Scientist: The target is a helix-turn-helix domain protein from Hyphomicrobiales: MAGATLHLCVVPKRMLTASEAAHHCGRPLKRFRIECPVTPIAFENGDRRWDIRDLDDWLDSLKDGVDSSDADDIVARLG

The starting antibody Fv, numbered sequentially along each chain, is: VH: QVQLVQSGAEVKKPGASVKVSCKAFGYSFLWYYLHWVRQAPGQGLEWVGWISPHRGNTNYAQKFQGRVTMTRDTSISTAYMELSRLRSDDTAVYYCAREQSFFFALEIWGQGTMVTVSS VL: DIQMTQSPSSVSASVGDRVTIACRASESIQEWFNWYQQRPGKAPQLLIYAATSLQSGVPSRFSGSGSGTDFTLTINSLQPEDFATYYCQQFFRTSWTFGGGTKLEIK

Co-folded model of the target and the binder:
Amino acid sequence: MAGATLHLCVVPKRMLTASEAAHHCGRPLKRFRIECPVTPIAFENGDRRWDIRDLDDWLDSLKDGVDSSDADDIVARLG
Amino acid sequence: QVQLVQSGAEVKKPGASVKVSCKAFGYSFLWYYLHWVRQAPGQGLEWVGWISPHRGNTNYAQKFQGRVTMTRDTSISTAYMELSRLRSDDTAVYYCAREQSFFFALEIWGQGTMVTVSS
Amino acid sequence: DIQMTQSPSSVSASVGDRVTIACRASESIQEWFNWYQQRPGKAPQLLIYAATSLQSGVPSRFSGSGSGTDFTLTINSLQPEDFATYYCQQFFRTSWTFGGGTKLEIK
Repeated sequence: MAGATLHLCVVPKRMLTASEAAHHCGRPLKRFRIECPVTPIAFENGDRRWDIRDLDDWLDSLKDGVDSSDADDIVARLG
Repeated sequence: QVQLVQSGAEVKKPGASVKVSCKAFGYSFLWYYLHWVRQAPGQGLEWVGWISPHRGNTNYAQKFQGRVTMTRDTSISTAYMELSRLRSDDTAVYYCAREQSFFFALEIWGQGTMVTVSS
Repeated sequence: DIQMTQSPSSVSASVGDRVTIACRASESIQEWFNWYQQRPGKAPQLLIYAATSLQSGVPSRFSGSGSGTDFTLTINSLQPEDFATYYCQQFFRTSWTFGGGTKLEIK
């Protein structure tokens, strides 16, 4: 009997379900529901999907007022 | 401590425009959608539309398309609703309300702004 | 647009009574449905979200039930502060609609 090698290709999703969005943010779904201000897209069939880019933007905003552009600006101003 | 504070009452003539402001306190204004909901005297609640302060994009109820413009100024945490070509049936209290995004629930409401349209 | 029909339009009740208010959607909206309370002269307040979940600070005498098209708000053992108007609201798609309201008055 020949052995089988399974190759898994994970294709990144942009539009996430609630469970996937919570997982992406590193939060339990119960906490994600309360804490995350990102509004999902509502499709005509009632499905809700979160844009991963919106989630990333929000997560970046939680860093104490610093993002890559702000950090560069702060250094320039101190110079 | 989270609150929304709206501008004062307005009296307008038919055909004029009104611009109502809604200033946010105690939370990150940028990240929560704000809705506008109106209530004519003795009547129920009517959804006017929402604005995303982050992106500046809007969604208006069909009834108000072409007459309403929602804007914001993120530097002062303030949203605005402008309604043009006023009619007497636009007389109402206009509320702003902050959305809880997951459930699309209006968690925090302003005190309301009475707009009276009369000749 | 999805129409929301509330019944009754008004109800008279006494302190201590159990009251039930109904809301029917013109098509299935699953659980994408909220209840609001508005006391006289005040702004509305969120009462129940996702059909059945109590908002923080809402007393346990309030409960919501239903899914699909038929939704119910129940108030057990009415208190004086519960005399108000109650609105249902759907957000299933991109446009939002409220029910016409149910006014709860002291008998």

Colleague: Every structure and every shift in binding here comes from prediction, not from measurement.

Scientist: What happens with F to D at heavy-chain position 102?

Colleague: That swap is predicted to be damaging. In CDR-H3, F102 nestles against the target's A18, F32, R33 and W50, a largely hydrophobic patch. The variant cannot be placed reliably on the target, so its contacts are unknown, but a short, charged aspartate is probably a poor substitute for a ring in that setting.

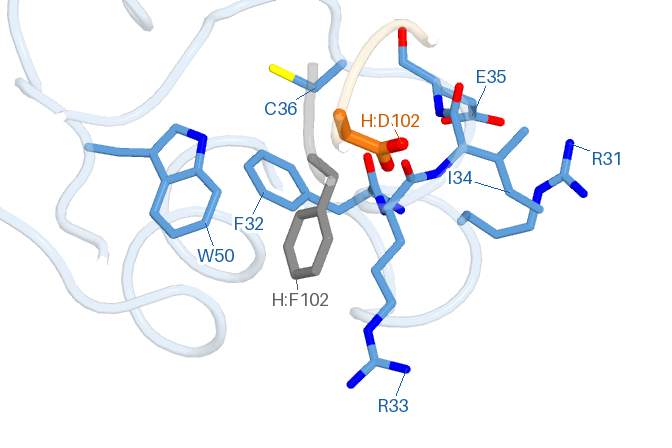
Heavy-chain F to D at position 102, laid onto the earlier pose, with the old side chain gray, the new one orange and target residues, including F32, R33 and W50, blue. These views use one predicted model apiece and draw its polar contacts as dashes; the text counts only contacts that most of the models share.

Scientist: And F to V at light-chain position 92?

Colleague: The modelled interface deteriorates. This CDR-L3 phenylalanine lies against target N45 and G46, while its backbone hydrogen-bonds to target R48. No dependable pose emerges with valine. Although also hydrophobic, it may be too small to cover the same surface.

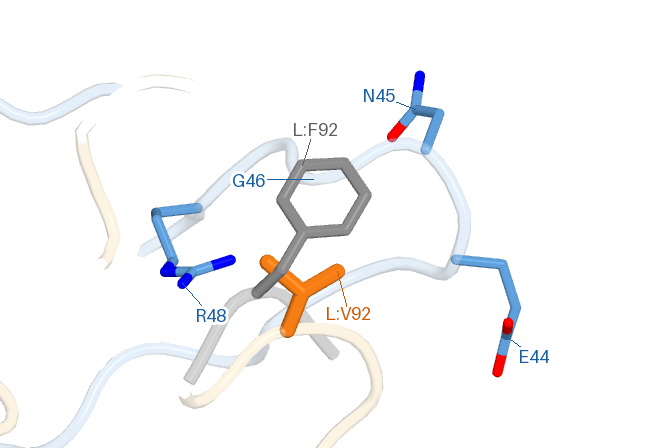
Light-chain F to V at position 92, laid onto the earlier pose beside target E44, N45, G46 and R48.

Scientist: How does E to D at light-chain position 31 fare?

Colleague: It is predicted to be damaging, so the starting design remains the baseline. E31, in CDR-L1, has no consistent contact with the target, and the variant's placement is uncertain. The swap keeps the charge and only shortens the side chain; the contacts don't explain the result.

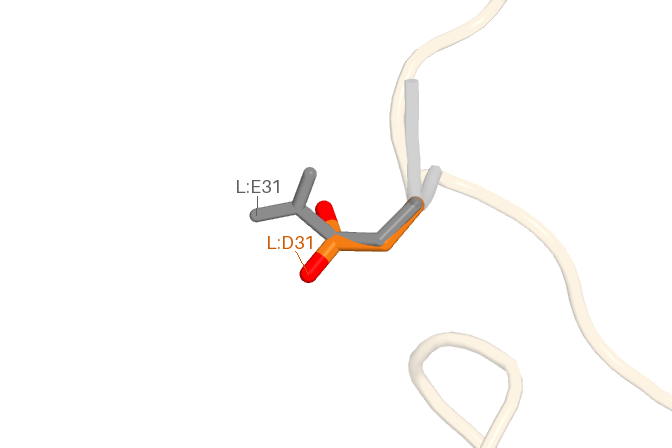
Light-chain E to D at position 31, laid onto the earlier pose, with no target residue near enough to draw.

Scientist: What about H to R at heavy-chain position 54?

Colleague: The modelled interface improves, and this variant becomes the baseline. The CDR-H2 histidine only grazes target D57, whereas arginine forms salt bridges with target D54 and D57. Its longer reach and dependable positive charge likely suit this acidic stretch of helix. The gain comes even though heavy-chain W31 loses contact with target S61.

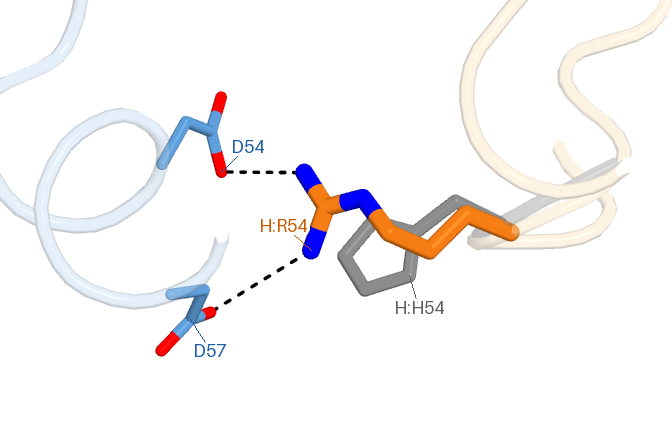
Heavy-chain H to R at position 54, with the old binder laid onto the new pose beside target D54 and D57.

Scientist: From there, what does S to L at heavy-chain position 28 do?

Colleague: This swap is predicted to be damaging. The CDR-H1 serine has no lasting target contact, and leucine merely brushes target D67. Meanwhile, heavy-chain E99 loses its hydrogen bond to target T39. A hydrophobic group beside an aspartate presumably offers little in return.

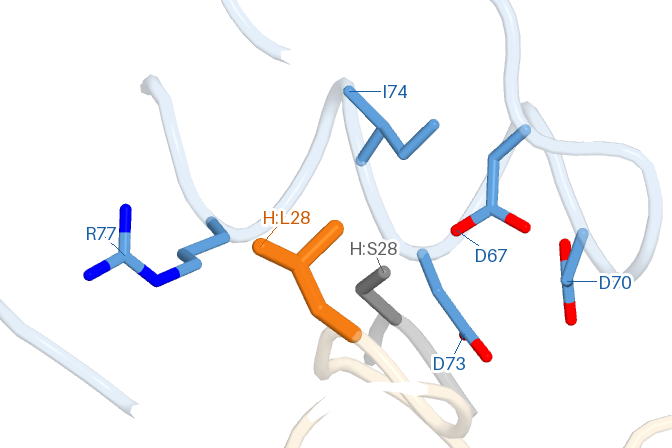
Heavy-chain S to L at position 28, with target D67, D70, D73, I74 and R77.

Scientist: Suppose the swap is R to Y at heavy-chain position 54?

Colleague: Then the modelled interface deteriorates, and arginine stays. Tyrosine rests against target D57 and hydrogen-bonds to it, but the salt bridges disappear, as does a contact between heavy-chain W31 and target V38. With histidine and tyrosine both behind arginine, positive charge seems more useful here than a ring.

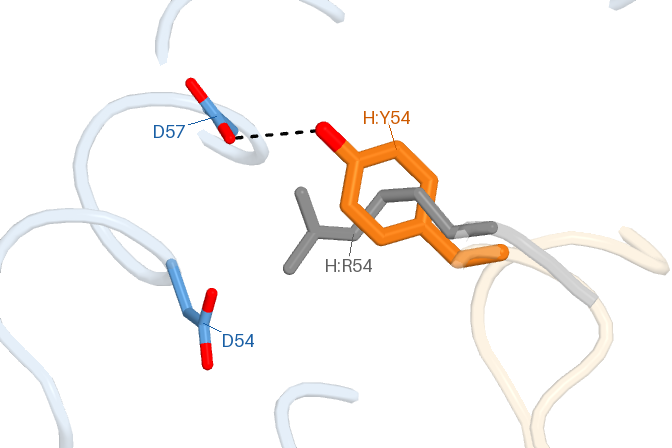
Heavy-chain R to Y at position 54, with target D54 and D57.

Scientist: What comes of F to M at light-chain position 91?

Colleague: Methionine is predicted to be advantageous and joins the baseline. Either residue at this CDR-L3 position hydrogen-bonds to target R48 through its backbone. The differences lie in the heavy chain: S101 gains a hydrogen bond to the backbone of target C36, F102 reaches target L29, and E99 loses its hydrogen bond to target T39. The flexible methionine may let CDR-H3 settle differently.

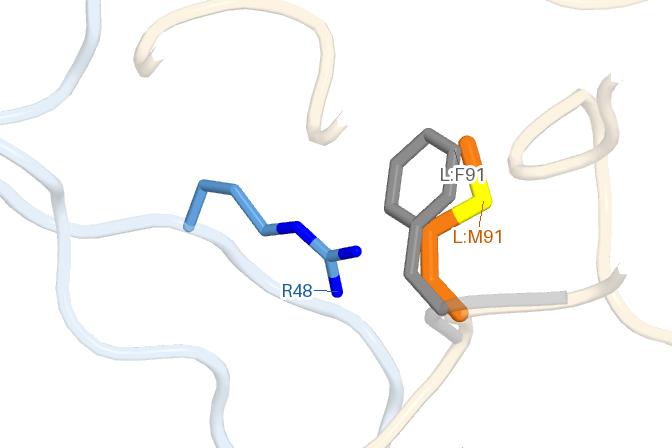
Light-chain F to M at position 91, with target R48.

Scientist: And F to D at light-chain position 92?

Colleague: The modelled interface deteriorates sharply. Aspartate keeps none of phenylalanine's contacts with target N45, G46 and R48, and the antibody shifts on the target. Light-chain M91 loses its backbone hydrogen bond to target R48, though heavy-chain F102 gains one. Heavy-chain S101 and F104 also lose their packing against target P37 and T39, respectively. Taken with the valine result, this suggests the large ring helps hold the pose.

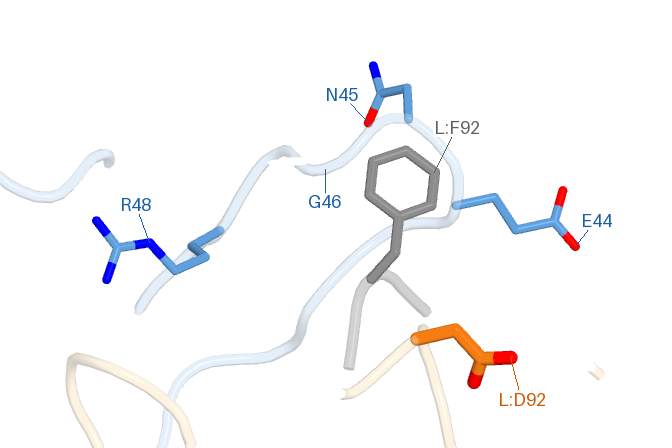
Light-chain F to D at position 92, with target E44, N45, G46 and R48.

Scientist: How about W to S at heavy-chain position 31?

Colleague: That is predicted to be severely damaging. The CDR-H1 tryptophan spans target P37 and V38 in a loop and D57 and W58 in a helix. The serine variant has no trustworthy pose, plausibly because so small a side chain cannot bridge that broad surface.

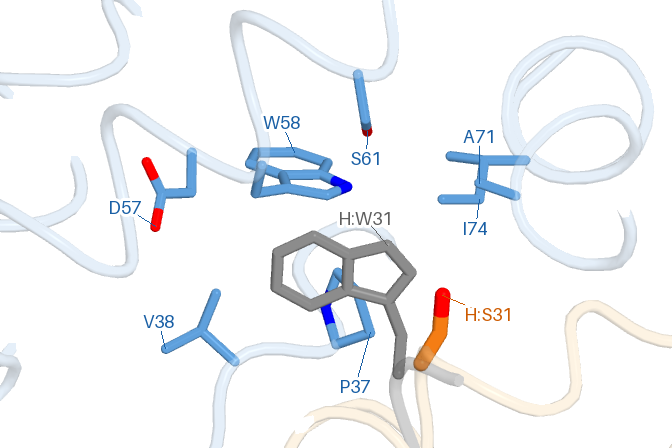
Heavy-chain W to S at position 31, laid onto the earlier pose near target P37, V38, D57 and W58.

Scientist: What is the effect of E to H at heavy-chain position 99?

Colleague: With histidine the modelled interface improves, so the swap is carried forward. In the baseline, this CDR-H3 glutamate only skims target T39, while histidine sits snugly against it. A mostly neutral ring may fit beside the threonine better than a carboxylate that no longer hydrogen-bonds to it.

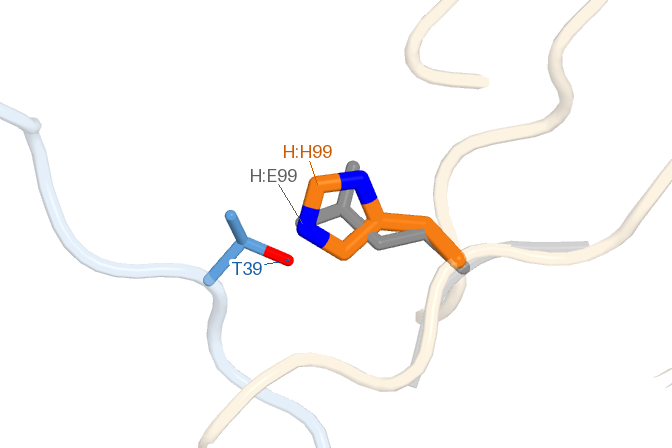
Heavy-chain E to H at position 99, with target T39.

Scientist: Against that baseline, how does R to V at light-chain position 93 compare?

Colleague: It is predicted to be tolerated, with no real change, and arginine is retained. R93, in CDR-L3, lies against target E44, forms a salt bridge with it and hydrogen-bonds to its backbone. Valine keeps only the packing, so the polar links appear to add little net benefit.

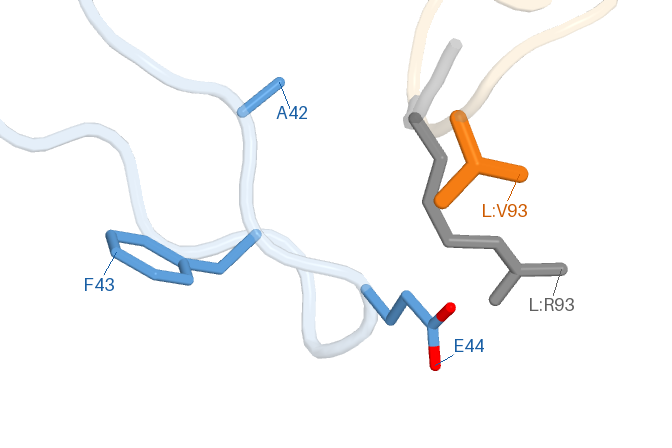
Light-chain R to V at position 93, with target A42, F43 and E44.

Scientist: And S to V at heavy-chain position 101?

Colleague: Here the modelled interface deteriorates. The CDR-H3 serine hydrogen-bonds to the backbone of target C36 and P37 and fits against P37 and T39. Valine touches target P37, V38 and T39 but makes neither bond, and heavy-chain F103 loses contact with target R33. This target loop seems to prefer a small, polar partner.

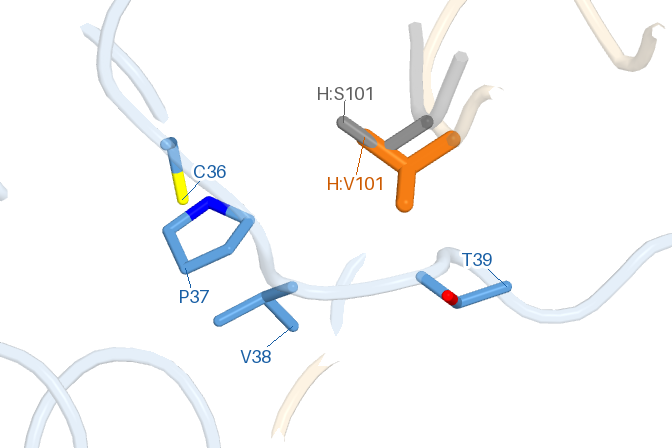
Heavy-chain S to V at position 101, with target C36, P37, V38 and T39.

Scientist: What follows from L to H at heavy-chain position 30?

Colleague: The modelled interface fares about the same, so the baseline stands. Leucine, in CDR-H1, has only a glancing contact with target D73, and histidine finds no regular partner. There is apparently little to lose.

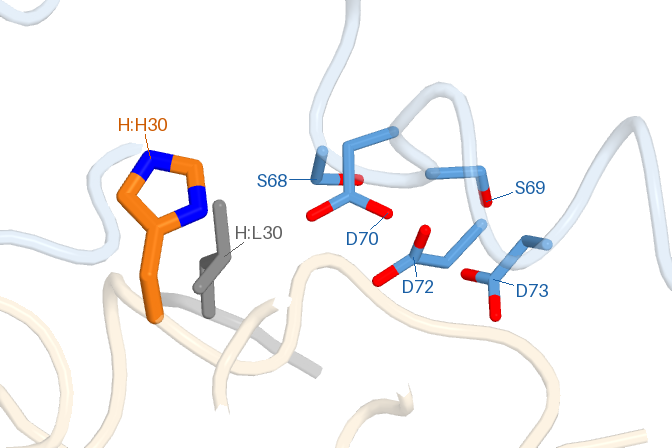
Heavy-chain L to H at position 30, with target S68, S69, D70, D72 and D73.

Scientist: What about F to I at heavy-chain position 102?

Colleague: Isoleucine is predicted to be damaging. Phenylalanine now contacts target A18, L29, F32, R33 and W50, of which isoleucine keeps only R33. Heavy-chain S101 also loses its packing against target P37. Since aspartate and isoleucine both fall short, the patch probably needs the size and flat shape of a ring as well as its hydrophobicity.

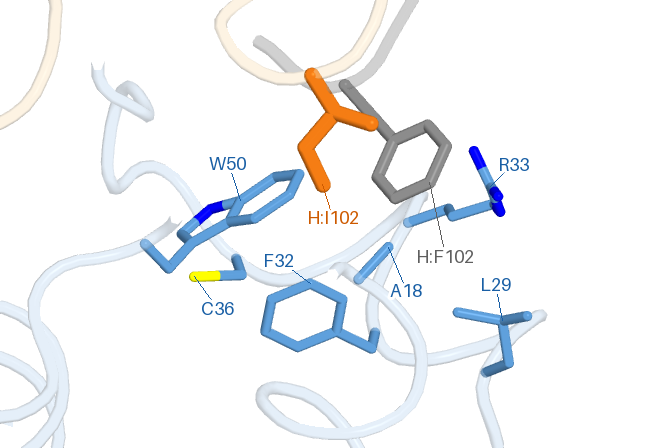
Heavy-chain F to I at position 102, with target A18, L29, F32, R33 and W50.

Scientist: And R to N at light-chain position 93?

Colleague: This variant is predicted to be tolerated, about level with the baseline, and is not adopted. Asparagine keeps the packing against target E44 and the hydrogen bond to its backbone. The salt bridge goes, along with the hydrogen bond from light-chain Q30 to the backbone of target N45. As with valine, the charge looks dispensable.

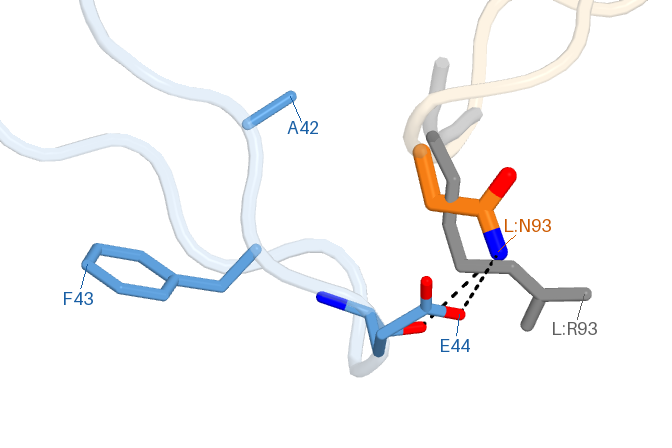
Light-chain R to N at position 93, with target A42, F43 and E44.

Scientist: Which design comes out best overall?

Colleague: The one combining H to R at heavy-chain position 54, F to M at light-chain position 91 and E to H at heavy-chain position 99. Its interface is modelled with confidence and is predicted to be far better than the starting one. Its sequence is: VH: QVQLVQSGAEVKKPGASVKVSCKAFGYSFLWYYLHWVRQAPGQGLEWVGWISPRRGNTNYAQKFQGRVTMTRDTSISTAYMELSRLRSDDTAVYYCARHQSFFFALEIWGQGTMVTVSS VL: DIQMTQSPSSVSASVGDRVTIACRASESIQEWFNWYQQRPGKAPQLLIYAATSLQSGVPSRFSGSGSGTDFTLTINSLQPEDFATYYCQQMFRTSWTFGGGTKLEIK

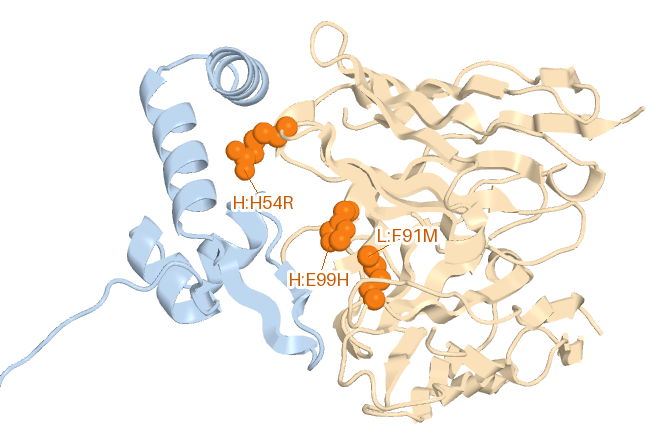
The whole final complex, with the target pale blue, the binder pale orange and side chains that differ from the start as orange spheres.

Scientist: So what does this target want from a binder?

Colleague: The predictions favor large aromatic anchors: heavy-chain W31 across target P37, V38, D57 and W58, heavy-chain F102 in the patch around target F32 and W50, and light-chain F92 over target N45 and G46. On the heavy chain, they also favor arginine at 54 facing target D54 and D57, a small hydrogen-bonding serine at 101 beside the target's loop backbone, and histidine at 99 against target T39. Methionine is preferred to phenylalanine at light-chain 91. Heavy-chain Y32, Y33, F103 and F104 and light-chain W32 add aromatic contacts, though no variant tests them.

Light-chain 93 and heavy-chain 30 appear to allow some variety. The predictions argue against smaller or acidic replacements for the anchors, trading the salt bridges of heavy-chain R54 or the hydrogen bonds of heavy-chain S101 for packing, and placing leucine at heavy-chain 28 or aspartate at light-chain 31.